The target was the HPF/RaiA family ribosome-associated protein from Polaromonas.

Target sequence: MQVIFESRDTEGRQFQALAEQRVRFVLRRLSWLVPQANIRLSDVNGPRGGIDKRCQVEFTTQGSGRIISTATAANWRAALEGALARAARRIVRSVQRSQVRERMQPRQALFATDL

Starting nanobody, numbered sequentially along the chain: EVQLQASGGGLVQAGGSLRLSCAASGRTSSLYVMAWFRQAPGKEREFVTAISWKSGTPSYTDSVKGRFTISRDNAKNTVYLEMNSLKPEDTAVYYCATLPRLGRPLTSLDDLKIYWGQGTQVTVSS

A model of the two together, with the target as the first chain:
Amino acid sequence: MQVIFESRDTEGRQFQALAEQRVRFVLRRLSWLVPQANIRLSDVNGPRGGIDKRCQVEFTTQGSGRIISTATAANWRAALEGALARAARRIVRSVQRSQVRERMQPRQALFATDL
Amino acid sequence: EVQLQASGGGLVQAGGSLRLSCAASGRTSSLYVMAWFRQAPGKEREFVTAISWKSGTPSYTDSVKGRFTISRDNAKNTVYLEMNSLKPEDTAVYYCATLPRLGRPLTSLDDLKIYWGQGTQVTVSS
């Protein structure tokens, strides 16, 4: 699994090692389904004194499928963890939906695109 | 649970062909996805191809598209990998694997467990 990290902000760039460690841990059982993960941190122009750190995670799945999840928070780690948690839930729901469809309507099961 | 046995490896010249087989036994009613992985010397195990057990829908890593074909025979609980136009870089130990259907709702990524068979050696000489 290749992990690509981007941040325009100096503070955000210091989180590369943590972001890569967290992505590899979250996907430790599924790295074969996700050949590439893109992580982007940014400091967005949110409300003053508010939630202004954004993390976007993009998982490229086998068969050129994509899962994109975003979270915003008051700090970089919270934004990262929020985006990862959303992405993990989407993977689980996608696999569960694929298993249900395959059981009920086998010819419509799209394993590679549903993950 | 499910046991997997891979066979059909061997030595072949570049441009040649091989057919691998993977027979599943045990709890074969839980078969959901069958896959082939490979591991070259000094490299990590990498995904090659997978097939949905019931639909037969395949997926391939880019480096094998057009050269490799995965298929299955539900009656024999067996998946096949036909490898054509073989290259020296295809040299690896090939592993059969399965992601079985879970009999309960999935709640986390930890519910997605892969079961591995033993490997079969494929060697492509120039």
């Amino acid at each position: 699994m290749q992990v690509i990290f981007e941040s325009r902000d100096t503070e955000g760039r210091q989180f590369q090692a943590l972001a890569e460690q967290r992505v590899r841990f979250v996907l430790r059982r599924l790295s074969w389904l996700v050949p590439q993960a893109n992580i982007r941190l940014s400091d967005v122009n949110g409300p003053r004194g508010g939630i202004d750190k954004r993390c976007q995670v993009e998982f490229t799945t086998q068969g050129s499928g994509r899962i994109i999840s975003t979270a915003t928070a008051a700090n970089w780690r919270a934004a990262l963890e929020g985006a990862l948690a959303r992405a993990a839930r989407r993977i689980v729901r996608s696999v569960q939906r694929s298993q249900v469809r395959e059981r009920m309507q086998p010819r419509q099961a799209l394993f590679a695109t549903d993950l | 649970e499910v046991q997997l046995q891979a066979s059909g490896g061997g030595l072949v010249q570049a441009g040649g062909s091989l057919r691998l087989s993977c027979a599943a036994s045990g709890r074969t009613s839980s078969l959901y996805v069958m896959a082939w992985f490979r591991q070259a010397p000094g490299k990590e195990r990498e995904f090659v191809t997978a097939i949905s057990w019931k639909s037969g829908t395949p997926s391939y890593t880019d480096s094998v598209k057009g050269r490799f074909t995965i298929s299955r025979d539900n009656a024999k609980n067996t998946v096949y990998l036909e490898m054509n136009s073989l290259k020296p870089e295809d040299t690896a130990v090939y592993y059969c694997a399965t992601l079985p259907r879970l009999g309960r709702p999935l709640t986390s990524l930890d519910d997605l467990k892969i079961y591995w068979g033993q490997g079969t050696q494929v060697t492509v000489s120039s």

All structures and binding effects were computed rather than measured, and may be mistaken.

## Step 1: Pro105 and Leu106

The binder's CDR3 loop received arginine in place of Pro105 and isoleucine in place of Leu106. The proline had grazed target Gln96; the leucine had rested against target Val95 and Gln96.

According to the structural model, the pair increased binding, and this design became the current lead. Ile106 kept a backbone hydrogen bond to Gln96 and lay against target Val92 and Val95, while Arg105 made little contact. Isoleucine may have suited these nonpolar helix residues, but neither edit was tested alone.

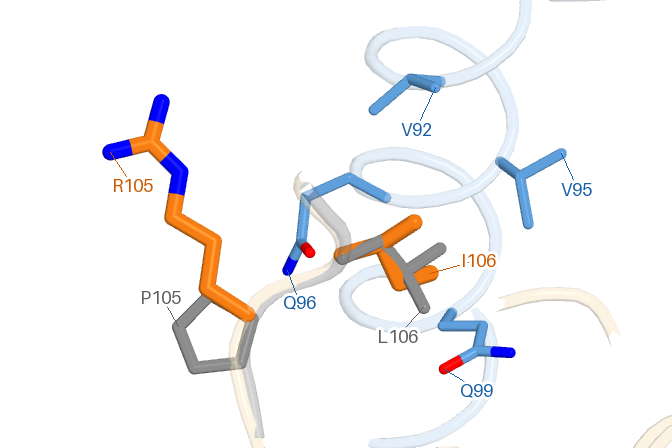
Isoleucine in place of Leu106 and arginine in place of Pro105, with old side chains gray, new ones orange, and target Val92, Val95, Gln96 and Gln99 blue. Throughout, dashed lines are the polar contacts of just the one model drawn; the discussion ignores those that don't recur across predictions.

## Step 2: Lys54 and Ile114

The edits were serine in place of Lys54 in CDR2 and asparagine in place of Ile114 in CDR3. The old residues had touched target Glu102 and Trp32, respectively.

Carrying both, the modelled complex appeared far less stable than the current lead. Ser54 had no lasting contact, while Asn114 hydrogen-bonded to target Trp32 and the Arg29 backbone. Those bonds perhaps failed to repay the cost of burying a polar amide.

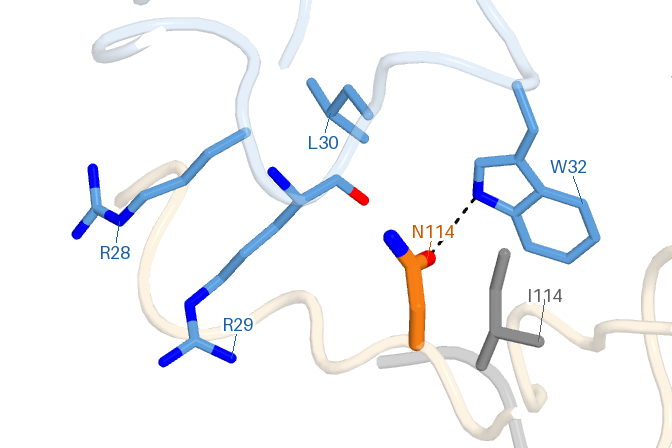
Asparagine in place of Ile114, beside target Arg28, Arg29, Leu30 and Trp32.

## Step 3: Lys54

Serine in place of Lys54 was next tried alone, removing the lysine that lay against target Glu102.

The substitution reduced predicted affinity. The short, neutral serine found no partner, and probably forfeited an attraction to the glutamate. The milder loss suggested that Asn114 had also done harm in step 2.

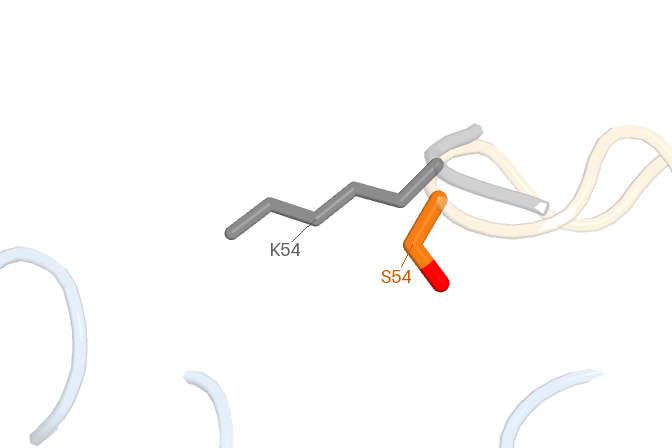
Serine in place of Lys54, with the old binder overlaid on the new pose.

## Step 4: Pro100 and Leu109

CDR3 received tyrosine in place of Pro100 and histidine in place of Leu109. The proline had brushed target Gln99; the leucine had nestled among target Leu30, Ala88, Ile91 and Val92.

With these edits, predicted affinity worsened sharply. Tyr100 made no steady contact. His109 hydrogen-bonded to the backbone of target Val26 but no longer reached Ile91 or Val92. A polar ring plausibly suited this hydrophobic patch poorly, although the tyrosine may have contributed.

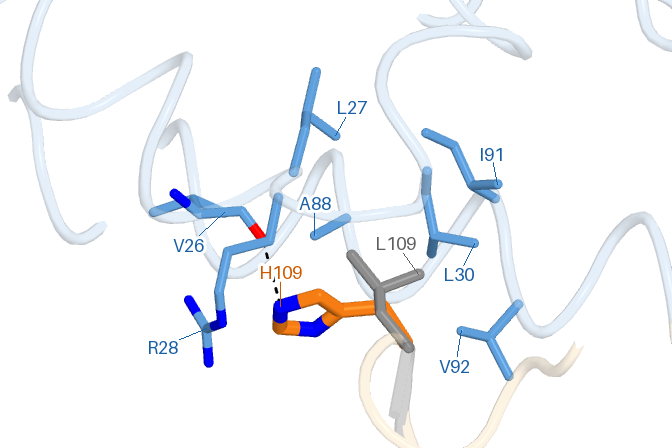
Histidine in place of Leu109, among target Val26, Leu30, Ala88, Ile91 and Val92.

## Step 5: Lys54 and Arg101

This step put arginine in place of Lys54 and, in CDR3, tyrosine in place of Arg101. The lysine had touched target Glu102, and the old arginine had hydrogen-bonded to the backbone of target Gln99.

This binder was predicted to underperform the current lead. Tyr101 touched Gln99 without that bond, and Arg54 lay near the target's own Arg101. The pose shifted, and binder Ile106 lost its backbone bond. Repulsion between the arginines was one possible cause.

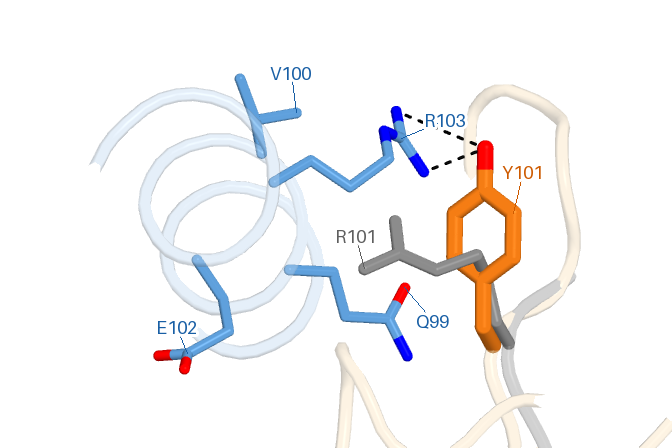
Tyrosine in place of binder Arg101, near target Gln99, Val100, Glu102 and Arg103.

## Step 6: Lys54 and Arg105

Serine in place of Lys54 was paired with leucine in place of Arg105. The lysine had met target Glu102, while the arginine had only skimmed target Gln96.

In the structural model, the pair increased binding, and both edits were carried forward. Ser54 again lacked a partner and Leu105 hardly met Gln96, but binder Arg104 and Leu109 gained backbone hydrogen bonds to target Gln96 and Arg29, respectively. Since serine alone had been unfavorable, the leucine probably supplied the gain, perhaps by settling the loop.

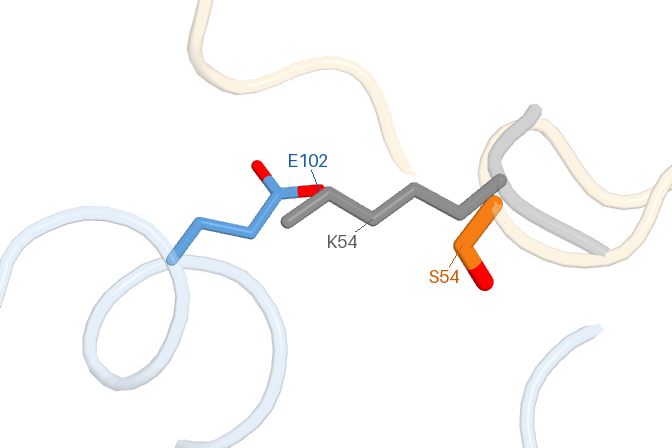
Serine in place of Lys54, with target Glu102 and the old binder overlaid on the new pose.

## Step 7: Ser30 and Tyr32

CDR1 received tyrosine in place of Ser30 and tryptophan in place of Tyr32. The serine had made no steady contact; Tyr32 had touched target Gly63, Ser94 and Val95 and hydrogen-bonded to Ser64.

With both edits, the computed complex appeared much less stable than the current lead. Tyr30 grazed target Gln99. The tryptophan reached target Leu33 and traded the Ser64 bond for one to the Gly63 backbone. Its bulk or lack of a hydroxyl may have mattered.

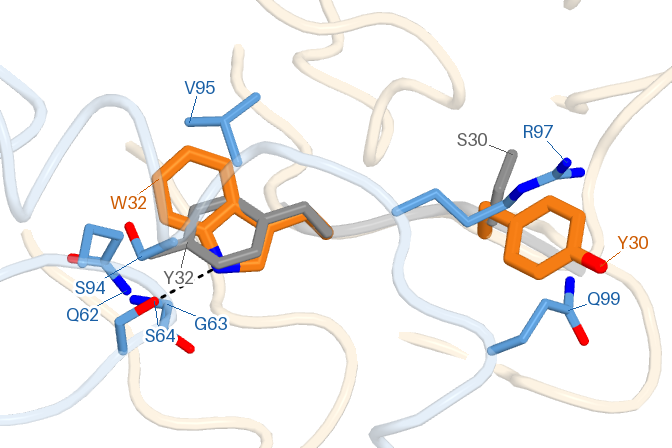
Tryptophan in place of Tyr32 and tyrosine in place of Ser30, with target Gly63, Ser64, Ser94, Val95 and Gln99.

## Step 8: Ser29 and Tyr32

Threonine in place of Ser29, a CDR1 residue without a steady partner, accompanied tryptophan in place of Tyr32, which had bridged the target's Gly63 loop and Val95 helix.

The double substitution reduced predicted affinity. Thr29 reached target Glu102, and the tryptophan repeated its contacts from step 7. Suspicion fell on the shared edit, although it had not been isolated.

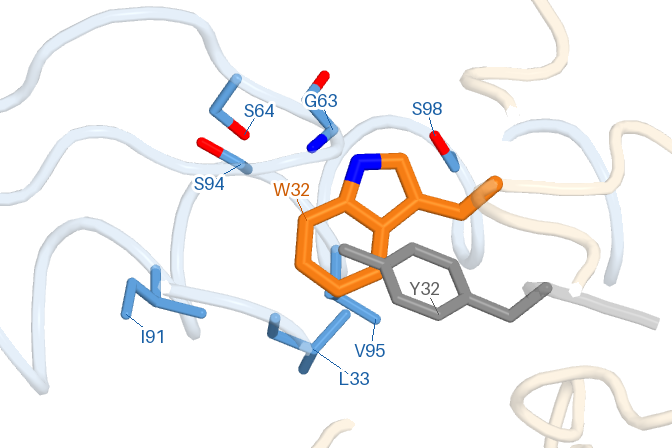
Tryptophan in place of Tyr32, among target Leu33, Gly63, Ser64, Ser94 and Val95.

## Step 9: Ser108

The single edit was tryptophan in place of Ser108, a CDR3 residue in glancing contact with target Val92.

Computed affinity worsened greatly. The large ring likewise only brushed Val92, so the contacts did not explain the loss.

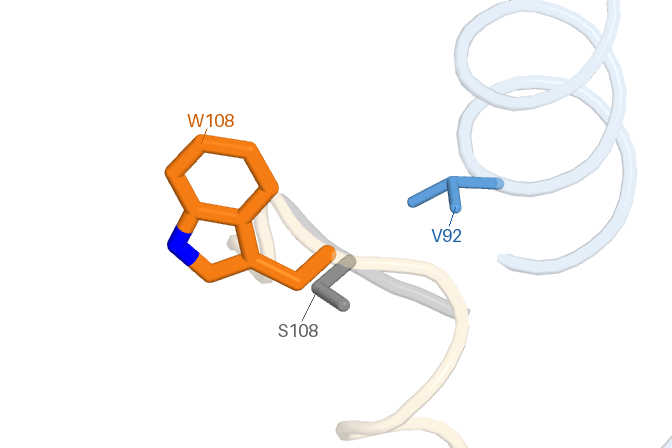
Tryptophan in place of Ser108, beside target Val92.

## Step 10: Val33 and Arg101

The binder received leucine in place of Val33 in CDR1 and tyrosine in place of Arg101. The valine had fitted against target Trp32, Leu33 and Gln62; the arginine by now had no steady contact.

This binder was expected to fall far short of the current lead. Tyr101 engaged target Gln99, Glu102 and Arg103, but the new leucine kept only Trp32. The pose shifted, and binder Tyr32 left target Gly63 and Ser64. Either edit might have drawn CDR1 off that loop.

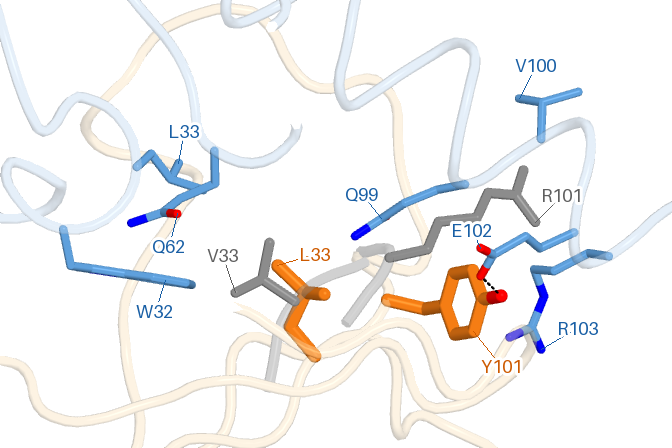
Tyrosine in place of Arg101 and leucine in place of Val33, with target Trp32, Leu33, Gln62, Gln99 and Glu102.

## Step 11: Tyr32 and Leu105

Tryptophan in place of Tyr32 was combined with proline in place of Leu105. The tyrosine had contacted target Gly63, Ser64, Ser94 and Val95, and the leucine had grazed target Gln96.

According to the model, binding decreased steeply. The binder adopted a different pose, with the tryptophan against target Ser98 and Gln99 and the proline lacking a partner. Both the larger ring and the constrained backbone could have disturbed the fit.

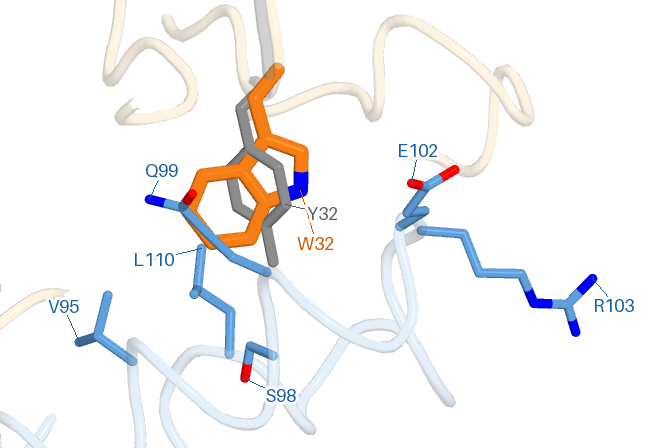
Tryptophan in place of Tyr32, near target Val95, Ser98, Gln99 and Glu102, with the old binder overlaid on the new pose.

## Step 12: Arg101

The edit was leucine in place of Arg101, which had no lasting target contact in the current lead.

Carrying this leucine, the modelled complex appeared more stable, and the design became the current lead. Leu101 lay against target Ser98 and Gln99. Binder Tyr32 and Ser52 gained hydrogen bonds to the backbone of target Gly63, and binder Ser30 reached target Glu102. A medium-sized nonpolar side chain apparently added packing without the shift seen in both Tyr101 designs.

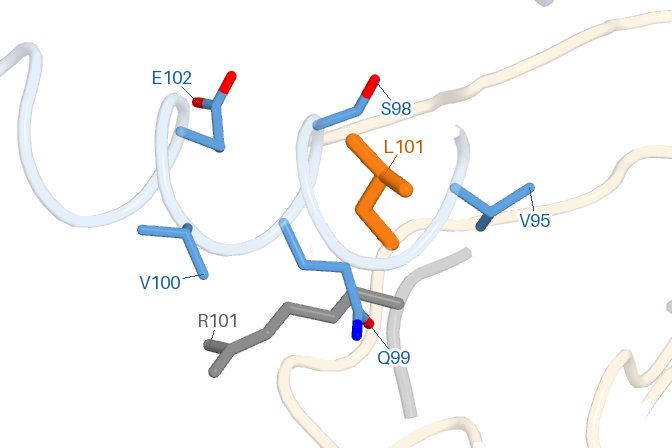
Leucine in place of binder Arg101, beside target Val95, Ser98, Gln99 and Glu102.

## Step 13: Leu105

Arginine in place of Leu105 changed a residue that had only skimmed target Gln96.

The substitution greatly reduced predicted affinity. Arg105 found no partner, the pose shifted, and binder Tyr32 lost hydrogen bonds to target Gly63 and Ser94. As in step 6, leucine seemed to act indirectly, possibly through loop shape.

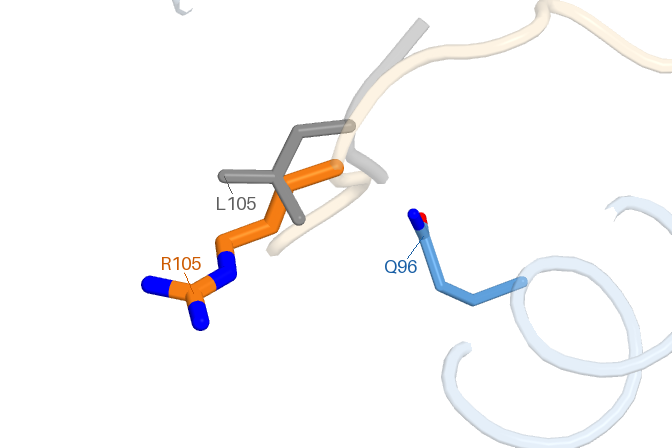
Arginine in place of Leu105, near target Gln96, with the old binder overlaid on the new pose.

## Step 14: Pro58 and Leu105

Threonine in place of Pro58 in CDR2 joined arginine in place of Leu105. The old residues had lightly touched target Gln62 and Gln96, respectively.

Predicted affinity worsened severely against the current lead. Neither new residue held a contact, and in a shifted pose binder Tyr32 left target Gly63. Judging from step 13, the arginine could have sufficed to cause this.

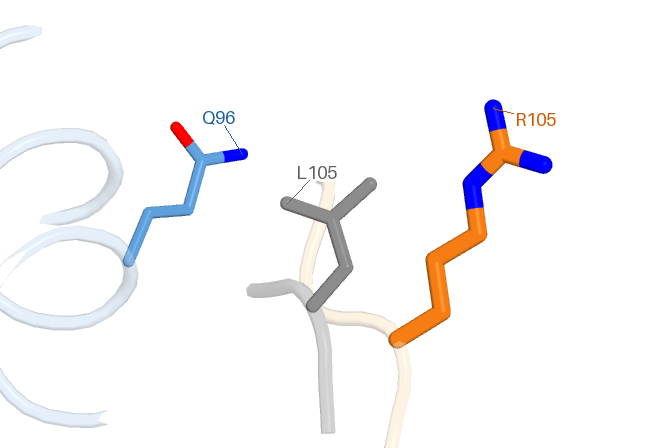
Arginine in place of Leu105, with target Gln96.

## Step 15: Pro100 and Leu105

CDR3 received valine in place of Pro100, which had lacked a steady contact, and arginine in place of Leu105, which had brushed target Gln96.

This binder was predicted to trail the current lead. Val100 grazed target Gln99, Arg105 had no partner, and both hydrogen bonds to target Gly63 disappeared. The loss was smaller than with arginine alone, so valine may have partly compensated.

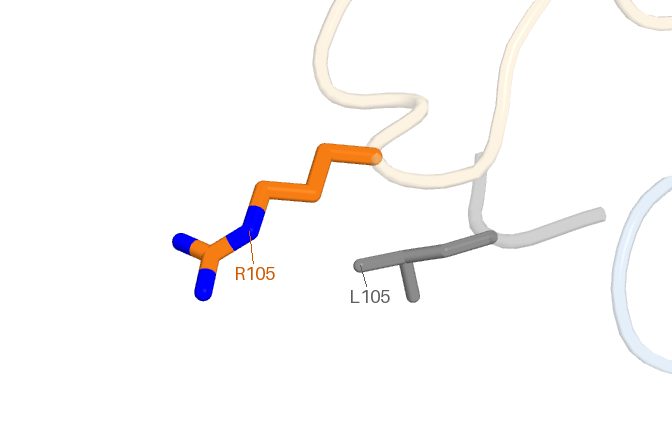
Arginine in place of Leu105, with the old binder overlaid on the new pose.

## What the predictions favored

The best design came from step 12 and was predicted to bind far better than the start. It carried Ser54, Leu101, Leu105 and Ile106.

Final sequence: EVQLQASGGGLVQAGGSLRLSCAASGRTSSLYVMAWFRQAPGKEREFVTAISWSSGTPSYTDSVKGRFTISRDNAKNTVYLEMNSLKPEDTAVYYCATLPLLGRLITSLDDLKIYWGQGTQVTVSS

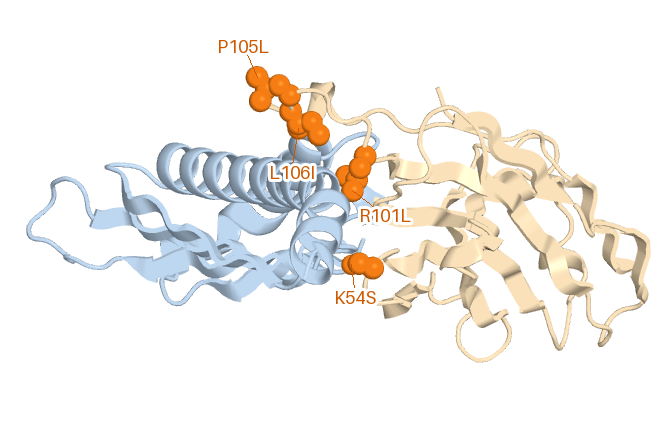
The final complex, with the target pale blue, the binder pale orange and side chains that differ from the start as orange spheres.

The predictions favored aliphatic CDR3 side chains: Leu109 in the patch around target Leu30 and Ile91, Ile106 on target Val95, Ile114 on target Trp32, and Leu101 on target Ser98 and Gln99. Leu105 was preferred despite scant contact. In CDR1, compact Val33 fitted against target Trp32 and Leu33, while Tyr32 hydrogen-bonded to target Gly63, Ser64 and Ser94. Binder Asp110, never varied, supplied a salt bridge to target Arg28.

Single edits argued against arginine at binder position 105, tryptophan at 108, and even the retained serine at 54. Paired edits cautioned, less firmly, against polar residues at 109 and 114, larger ones at 32 and 33, and tyrosine at 101. Overall, the predictions favored added packing that left the binder seated on both the target's helices and its Gln62 to Ser64 loop.